Interviewer: A phenylalanine on a target loop sits ringed by binder aromatics. The target is AmmeMemoRadiSam system protein A from Pseudomonadota, and its partner is a 91-residue minibinder.

Target: MSLTDAELGPRLLARARAAIEHALELGPAPTPDPDLAERGATFVTLTRDGRLRGCIGSLKPQRALGDDVAANAVSAALRDPRFAALTADEWPLIRVEVSLLGRAEFLDAKSEAEVLAQLKPGKDGVIFFNGCQQATFLPQVWEQLPEPRDFLAELKKKAGLRADYWSSAVMVATYPVRKWREGDT

Starting binder: GEEELLERNIKELYRLLFRVKEKIPKIIEKVPENPQLVGLLYFAQWLFKRNKGEDNPYAYAFFRKYVRALKKKHPEFSVKEAIEIVEKNAN

The predicted pose of the binder on its target:
Amino acid sequence: MSLTDAELGPRLLARARAAIEHALELGPAPTPDPDLAERGATFVTLTRDGRLRGCIGSLKPQRALGDDVAANAVSAALRDPRFAALTADEWPLIRVEVSLLGRAEFLDAKSEAEVLAQLKPGKDGVIFFNGCQQATFLPQVWEQLPEPRDFLAELKKKAGLRADYWSSAVMVATYPVRKWREGDT
Amino acid sequence: GEEELLERNIKELYRLLFRVKEKIPKIIEKVPENPQLVGLLYFAQWLFKRNKGEDNPYAYAFFRKYVRALKKKHPEFSVKEAIEIVEKNAN
Repeated sequence: MSLTDAELGPRLLARARAAIEHALELGPAPTPDPDLAERGATFVTLTRDGRLRGCIGSLKPQRALGDDVAANAVSAALRDPRFAALTADEWPLIRVEVSLLGRAEFLDAKSEAEVLAQLKPGKDGVIFFNGCQQATFLPQVWEQLPEPRDFLAELKKKAGLRADYWSSAVMVATYPVRKWREGDT
Repeated sequence: GEEELLERNIKELYRLLFRVKEKIPKIIEKVPENPQLVGLLYFAQWLFKRNKGEDNPYAYAFFRKYVRALKKKHPEFSVKEAIEIVEKNAN
């Protein structure tokens, strides 16, 4: 069953929160949700006072969307090695964000200019292929590289190429990421 | 029709590459005169590594998308010829 973005975001945020509440012994386990049964890949990001507090996610869809968001939420709260496990008294200070990764599609592009015109700053993850040189940036990289030319140049460098490299062998795919954050009404 | 044949050939190429995935580096060395095929072989290596050597519907779906994008960019690329070349050089 397919949900609109207006329906999906609140459901994913609520499920992430319920999963963490259950793990902190503050509420019941979230029940199965048949509307979230299709496989999905999510990231759950927790912030406290506007700063990162935990972020765990899946790079590819391997489990039901509802299970994936719940598991990633608990892992972001309790098993992110950069942070101590979240405590119940911290919980009221936490804001939850869910990112849902879409499926990759190859750009219909015969030139670098056509690639650059199709990149969507702030929205797309980008995968670059040139023979044995391959690299990926998640959409968060756009925050520091908002211009498509700069973004692609750095992606080429990550792939082991010069910043200005281009050839007809290059293949580029993008995948959308949909993001919902608590407090964004 | 022509589209059904292309789809069957893409699936056949995928299954062949999965079957010979450990030989792909040697096949690449043998076919340097076909840059579109070389690119596809490197993509297949990346794809199978990313999927931990597993055959699954998501790996096939992404492979199919690559091949279709390759054909759109390079209409002269023949999936059937690619199968023949890989088979010849996998033995």

How should we read the variants?

Designer: Structures and outcomes alike are computed, so every effect on binding is a prediction. That phenylalanine is target Phe106. Each round edits the binder and compares it with the parent, the best design so far.

Interviewer: Round one is Tyr58Arg. This helix 3 tyrosine rests against target Arg39, Pro61 and Arg103.

Designer: Predicted binding is unchanged. Arginine keeps the Pro61 contact but sits near the like-charged Arg103, apparently at little cost. The parent stays.

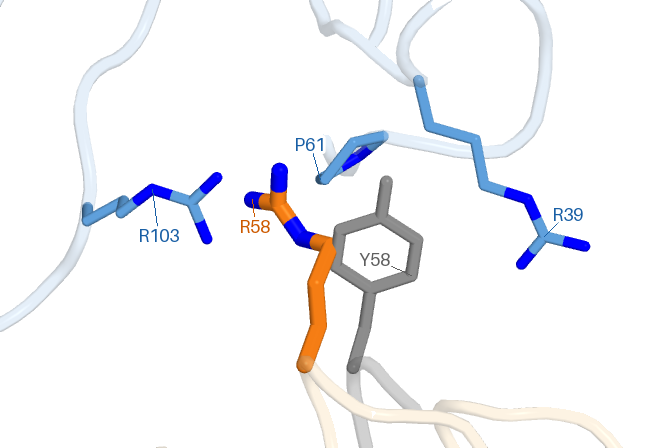
Tyr58Arg, with the old side chain gray, the new one orange, and target Arg39, Pro61 and Arg103 blue. The close-ups each come from a single predicted structure, whose polar contacts are dashed; some don't hold up in repeat predictions, and the text doesn't count them.

Interviewer: And Lys65Ser? The lysine hydrogen-bonds to target Ala104's backbone, pairs with Glu105 and touches Phe106.

Designer: Predicted binding is greatly improved, making this the parent. Serine hydrogen-bonds to Phe106's backbone, and binder Tyr58 gains a bond to target Arg39's backbone. A short side chain may let helix 3 seat better against the loop.

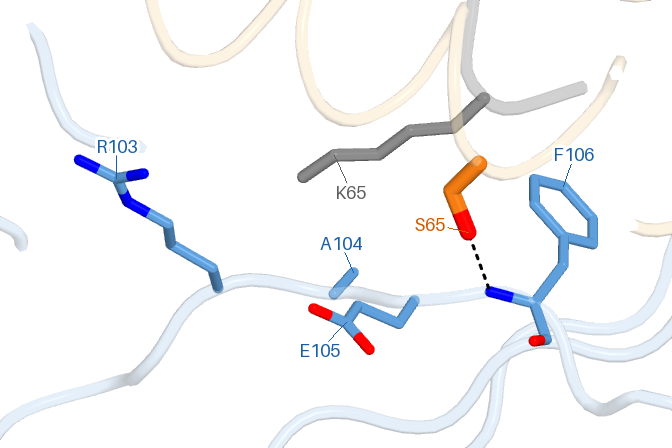
Lys65Ser beside target Arg103, Ala104, Glu105 and Phe106.

Interviewer: One turn along, Ala69 grazes target Phe106, Leu107 and Met171. What about Ala69Trp?

Designer: It underperforms badly in silico and is dropped. The binder cannot be placed reliably, perhaps because an indole ring has no room here.

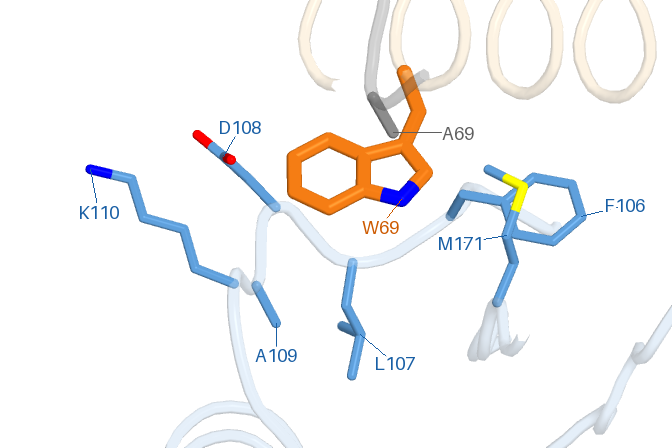
Ala69Trp near target Phe106, Leu107 and Met171.

Interviewer: Lys26Arg changes a helix 1 residue with no lasting target contact.

Designer: It ties with the parent in silico. Arginine also stays clear of the target, which probably explains the tie. Lysine remains.

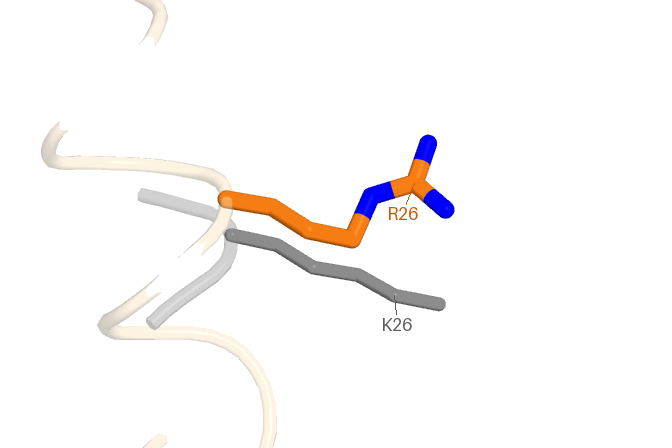
Lys26Arg, with no target residue close enough to draw.

Interviewer: Next is Asn51Leu + Gly53Asp + Pro57Glu + Tyr58Asp. Asn51 skims target Lys60, the glycine and proline lack steady partners, and Tyr58 contacts target Arg39, Pro61 and Arg103.

Designer: The set is predicted to boost binding and becomes the parent. Leu51 meets target Gln62, while Asp53 and Asp58 form salt bridges with Arg39 and Arg103 respectively, and Glu57 brushes both. Binder Trp46 and Lys49 gain backbone hydrogen bonds to Lys60. Acids plausibly suit this basic patch, though no single edit can take credit.

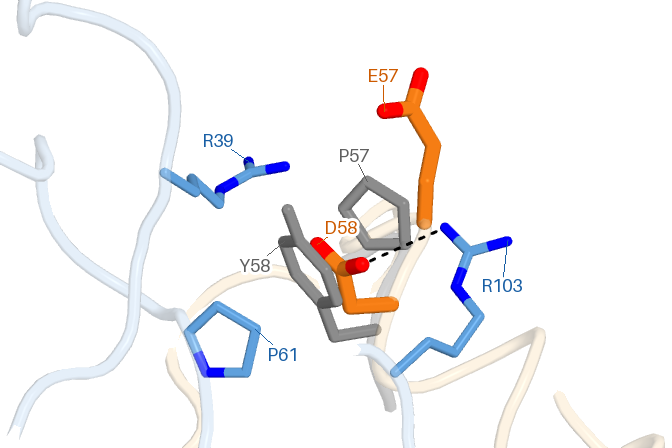
Pro57Glu + Tyr58Asp with target Arg39, Pro61 and Arg103.

Interviewer: What of Tyr42Ile + Asp55Trp + Asn56Glu + His74Asn? Tyr42 covers target Gly131 and Cys132, and Asn56 contacts target Arg39 and Pro61's backbone. Asp55 just reaches Arg39, and His74 target Ser168.

Designer: Predicted binding is sharply reduced, so the parent stands. Ile42 keeps its partners and Glu56 pairs with Arg39, but Trp55 and Asn74 hold nothing. The bonds to target Lys60 vanish, suggesting a disturbed binder loop.

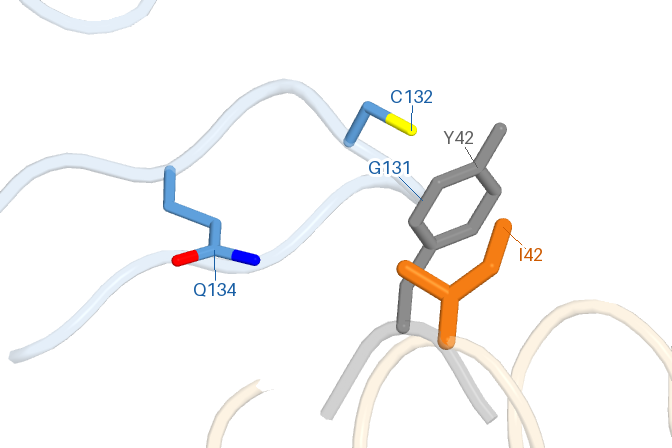
Tyr42Ile beside target Gly131, Cys132 and Gln134.

Interviewer: Trp46Val + Arg50His? The helix 2 tryptophan lies against target Lys60, Phe129 and Gln134, and the arginine brushes target Gln62.

Designer: The pair underperforms in silico and is set aside. His50 still brushes Gln62, but Val46 retains only Phe129, and hydrogen bonds to Lys60 and Gln134 disappear. Valine is probably too small to span this surface.

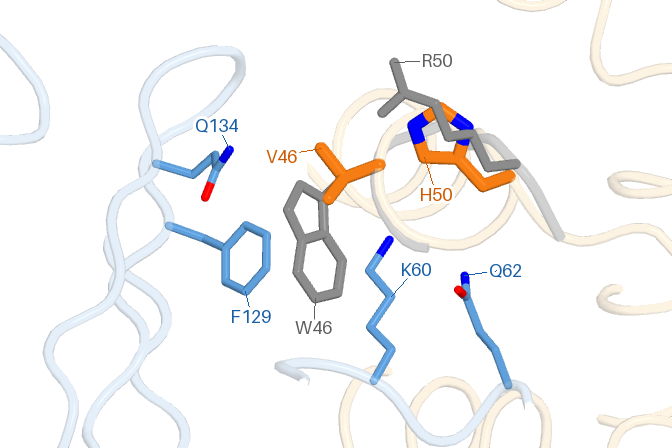
Trp46Val + Arg50His with target Lys60, Gln62, Phe129 and Gln134.

Interviewer: Now Tyr42Arg + Phe43Glu + Glu57Trp + Phe62Ile. Tyr42 covers target Gly131 and Cys132, and Glu57 skims the target arginines. Both phenylalanines touch target Phe106, with Phe43 also reaching Phe129, and Phe62 reaching Ala104, Ile127 and Ala173.

Designer: This is predicted to diminish binding severely and is not kept. No dependable complex emerges. Adding charge and removing rings likely spoils the fit to a hydrophobic patch.

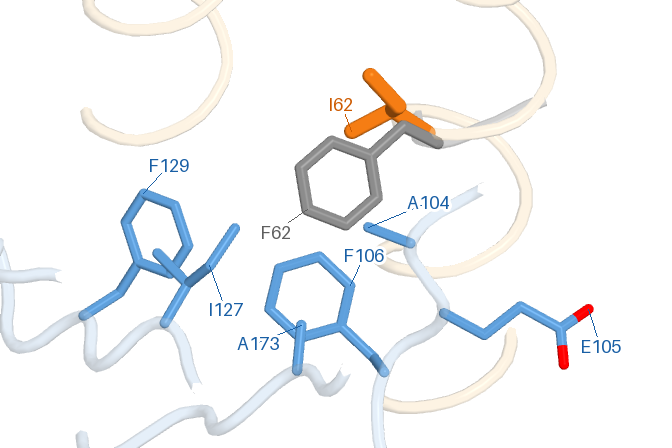
Phe62Ile laid onto the earlier design's pose, near target Phe106, Ile127, Phe129 and Ala173.

Interviewer: Ala61 sits against target Arg103. What does Ala61Asp do?

Designer: It leaves predicted binding unchanged, so alanine stays. Aspartate forms a salt bridge with Arg103, but the cost of shedding water may cancel the gain.

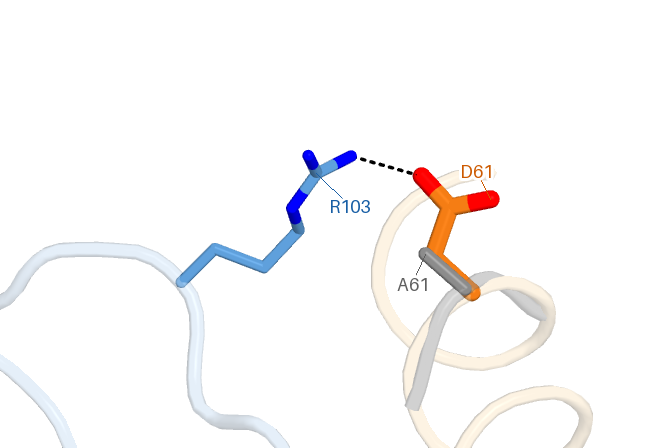
Ala61Asp beside target Arg103.

Interviewer: And Asp53Leu + Leu70Ile? Asp53 pairs with target Arg39, and Leu70 lightly contacts target Met171.

Designer: Predicted binding is reduced, and neither edit is kept. Ile70 still grazes Met171, while Leu53 and binder Asn56 both lose Arg39. The missing salt bridge is a plausible cause, though it is not isolated.

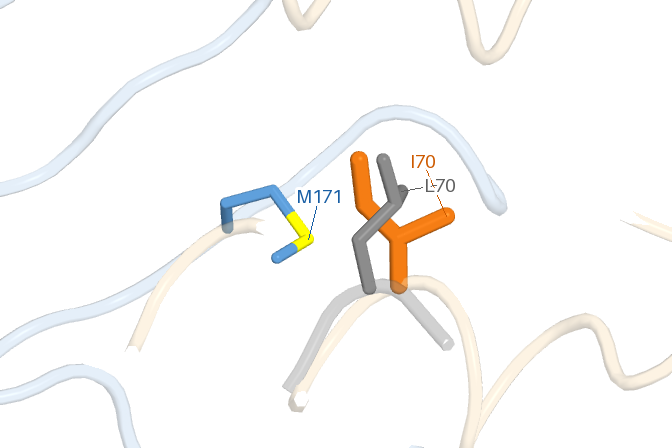
Leu70Ile next to target Met171.

Interviewer: What about Arg50Asn, where the loop brushes target Gln62?

Designer: In silico it matches the parent, which stays. Asparagine makes the same marginal contact, so arginine seems to add little.

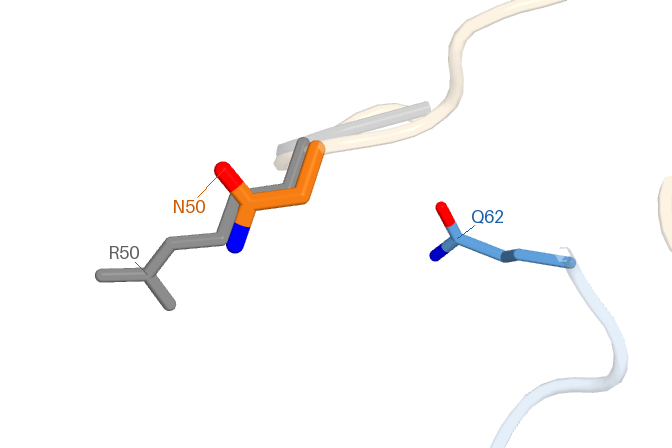
Arg50Asn near target Gln62.

Interviewer: Take Leu51Val + Ser65Glu + Ala69Gly + Leu70Arg. Leu51 meets target Gln62, Ser65 bonds to target Phe106, and Ala69 and Leu70 both graze target Met171.

Designer: It heavily underperforms in silico and is dropped. Its placement is too uncertain for contacts to explain why. Glutamate might crowd the target loop, and glycine might loosen helix 3.

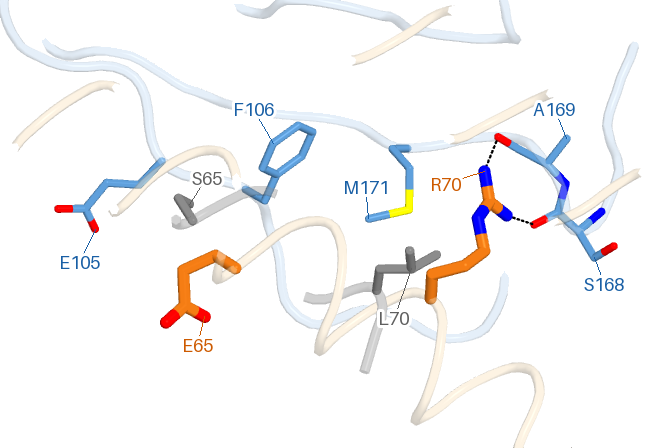
Ser65Glu + Leu70Arg with target Glu105, Phe106, Ser168 and Met171.

Interviewer: Tyr42Gln replaces the ring over target Gly131 and Cys132.

Designer: Predicted binding is unchanged, and tyrosine remains. Glutamine covers the same residues, so the ring appears optional.

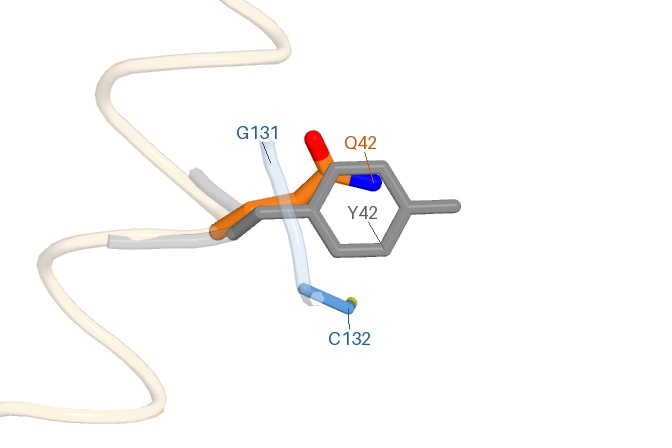
Tyr42Gln against target Gly131 and Cys132.

Interviewer: Then Arg50Asp + Asp58Tyr? Arg50 skims target Gln62, while Asp58 touches target Pro61 and pairs with Arg103.

Designer: This outperforms the parent in silico and replaces it. Asp50 only skims Gln62, and the restored tyrosine lies across target Arg39, Pro61 and Arg103. Broader packing may outweigh the salt bridge, or the new acid may suit the basic surroundings; the pair cannot separate these effects.

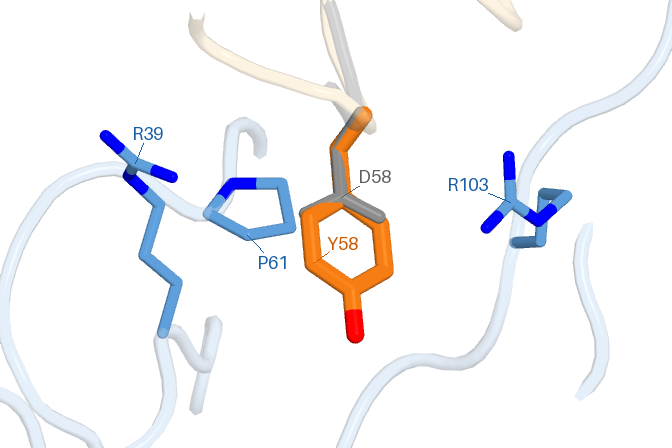
Asp58Tyr among target Arg39, Pro61 and Arg103.

Interviewer: Consider Leu47Trp + Tyr58Met + Tyr66Asp + Lys73Leu. Tyr58 has those three partners, Leu47 grazes target Lys60, Tyr66 contacts target Phe106 and Met171, and Lys73 bonds to the backbone of target Ser168 and Val170.

Designer: Predicted binding is greatly reduced, so the parent holds. There is no trustworthy arrangement to inspect. Aspartate likely suits the hydrophobic patch poorly, and leucine's side chain cannot donate lysine's hydrogen bonds.

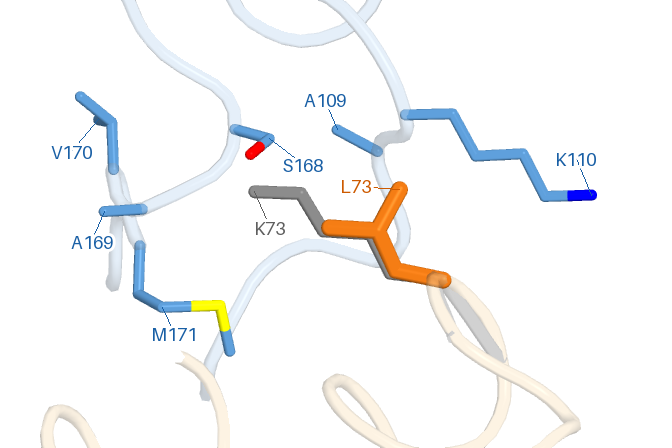
Lys73Leu laid onto the earlier design's pose, near target Ser168, Val170 and Met171.

Interviewer: How about Phe43Tyr + Ala61Asp + Ser65Glu + Lys72Asn? On the target, Phe43 contacts Phe106 and Phe129, Ala61 brushes Arg103, Ser65 bonds to Phe106, and Lys72 pairs with Asp108.

Designer: The combination is predicted to diminish binding steeply and is discarded. Tyr43 and Asp61 keep similar contacts, but Asn72 loses the salt bridge. Glu65 trades the backbone bond for pairing with Arg103 and contact with target Glu105. Both losses may contribute.

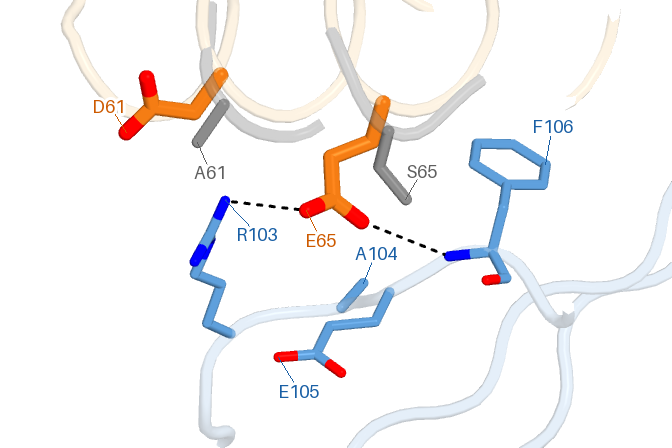
Ala61Asp + Ser65Glu beside target Arg103, Ala104, Glu105 and Phe106.

Interviewer: And Tyr42Gln + Asn56Arg + Tyr58Asp + Lys73Leu? On the target, Tyr42 covers Gly131 and Cys132, Asn56 and Tyr58 share Arg39 and Pro61, and Lys73 holds Ser168 and Val170.

Designer: It underperforms by a wide margin in silico. Gln42 keeps its contacts, Arg56 has none, and Leu73 swaps backbone bonds for packing against target Ala109, Lys110 and Met171. Arg39 now pairs with binder Asp55 and Asp58 instead of Asp53. Since Tyr42Gln alone is neutral, suspicion falls on the other edits.

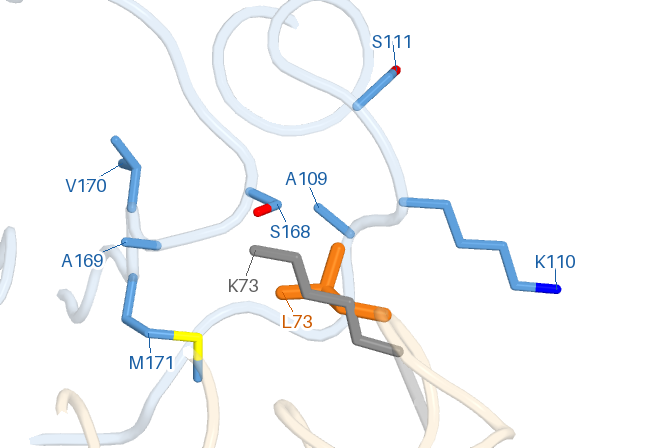
Lys73Leu with target Ala109, Lys110, Ser168, Val170 and Met171.

Interviewer: Which design leads overall?

Designer: The one carrying Arg50Asp + Asn51Leu + Gly53Asp + Pro57Glu + Lys65Ser. It far outperforms the start in silico, with a confidently modelled interface.

Final binder: GEEELLERNIKELYRLLFRVKEKIPKIIEKVPENPQLVGLLYFAQWLFKDLKDEDNEYAYAFFRSYVRALKKKHPEFSVKEAIEIVEKNAN

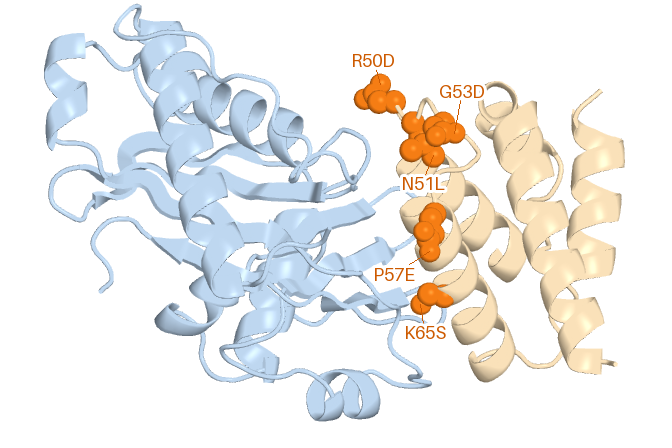
The final complex, with the target pale blue, the binder pale orange and side chains that differ from the start as orange spheres.

Interviewer: What does this target want from a binder?

Designer: The predictions favor aromatics at binder positions 43, 62 and 66 around target Phe106, and tryptophan at 46 spanning Phe129 and Gln134. The clearest preference is at 65, for a small serine that bonds to the target's backbone. Near target Arg39 and Arg103, they favor an acid at 53, asparagine at 56 and, less firmly, tyrosine at 58. Lysines at 72 and 73 reach target Asp108 and the Ser168 loop. Much of this rests on grouped edits, whereas single edits suggest some freedom at 42, 50, 58 and 61. The predictions disfavor bulk at 69, and combinations that put acids against the hydrophobic patch or give up backbone hydrogen bonds.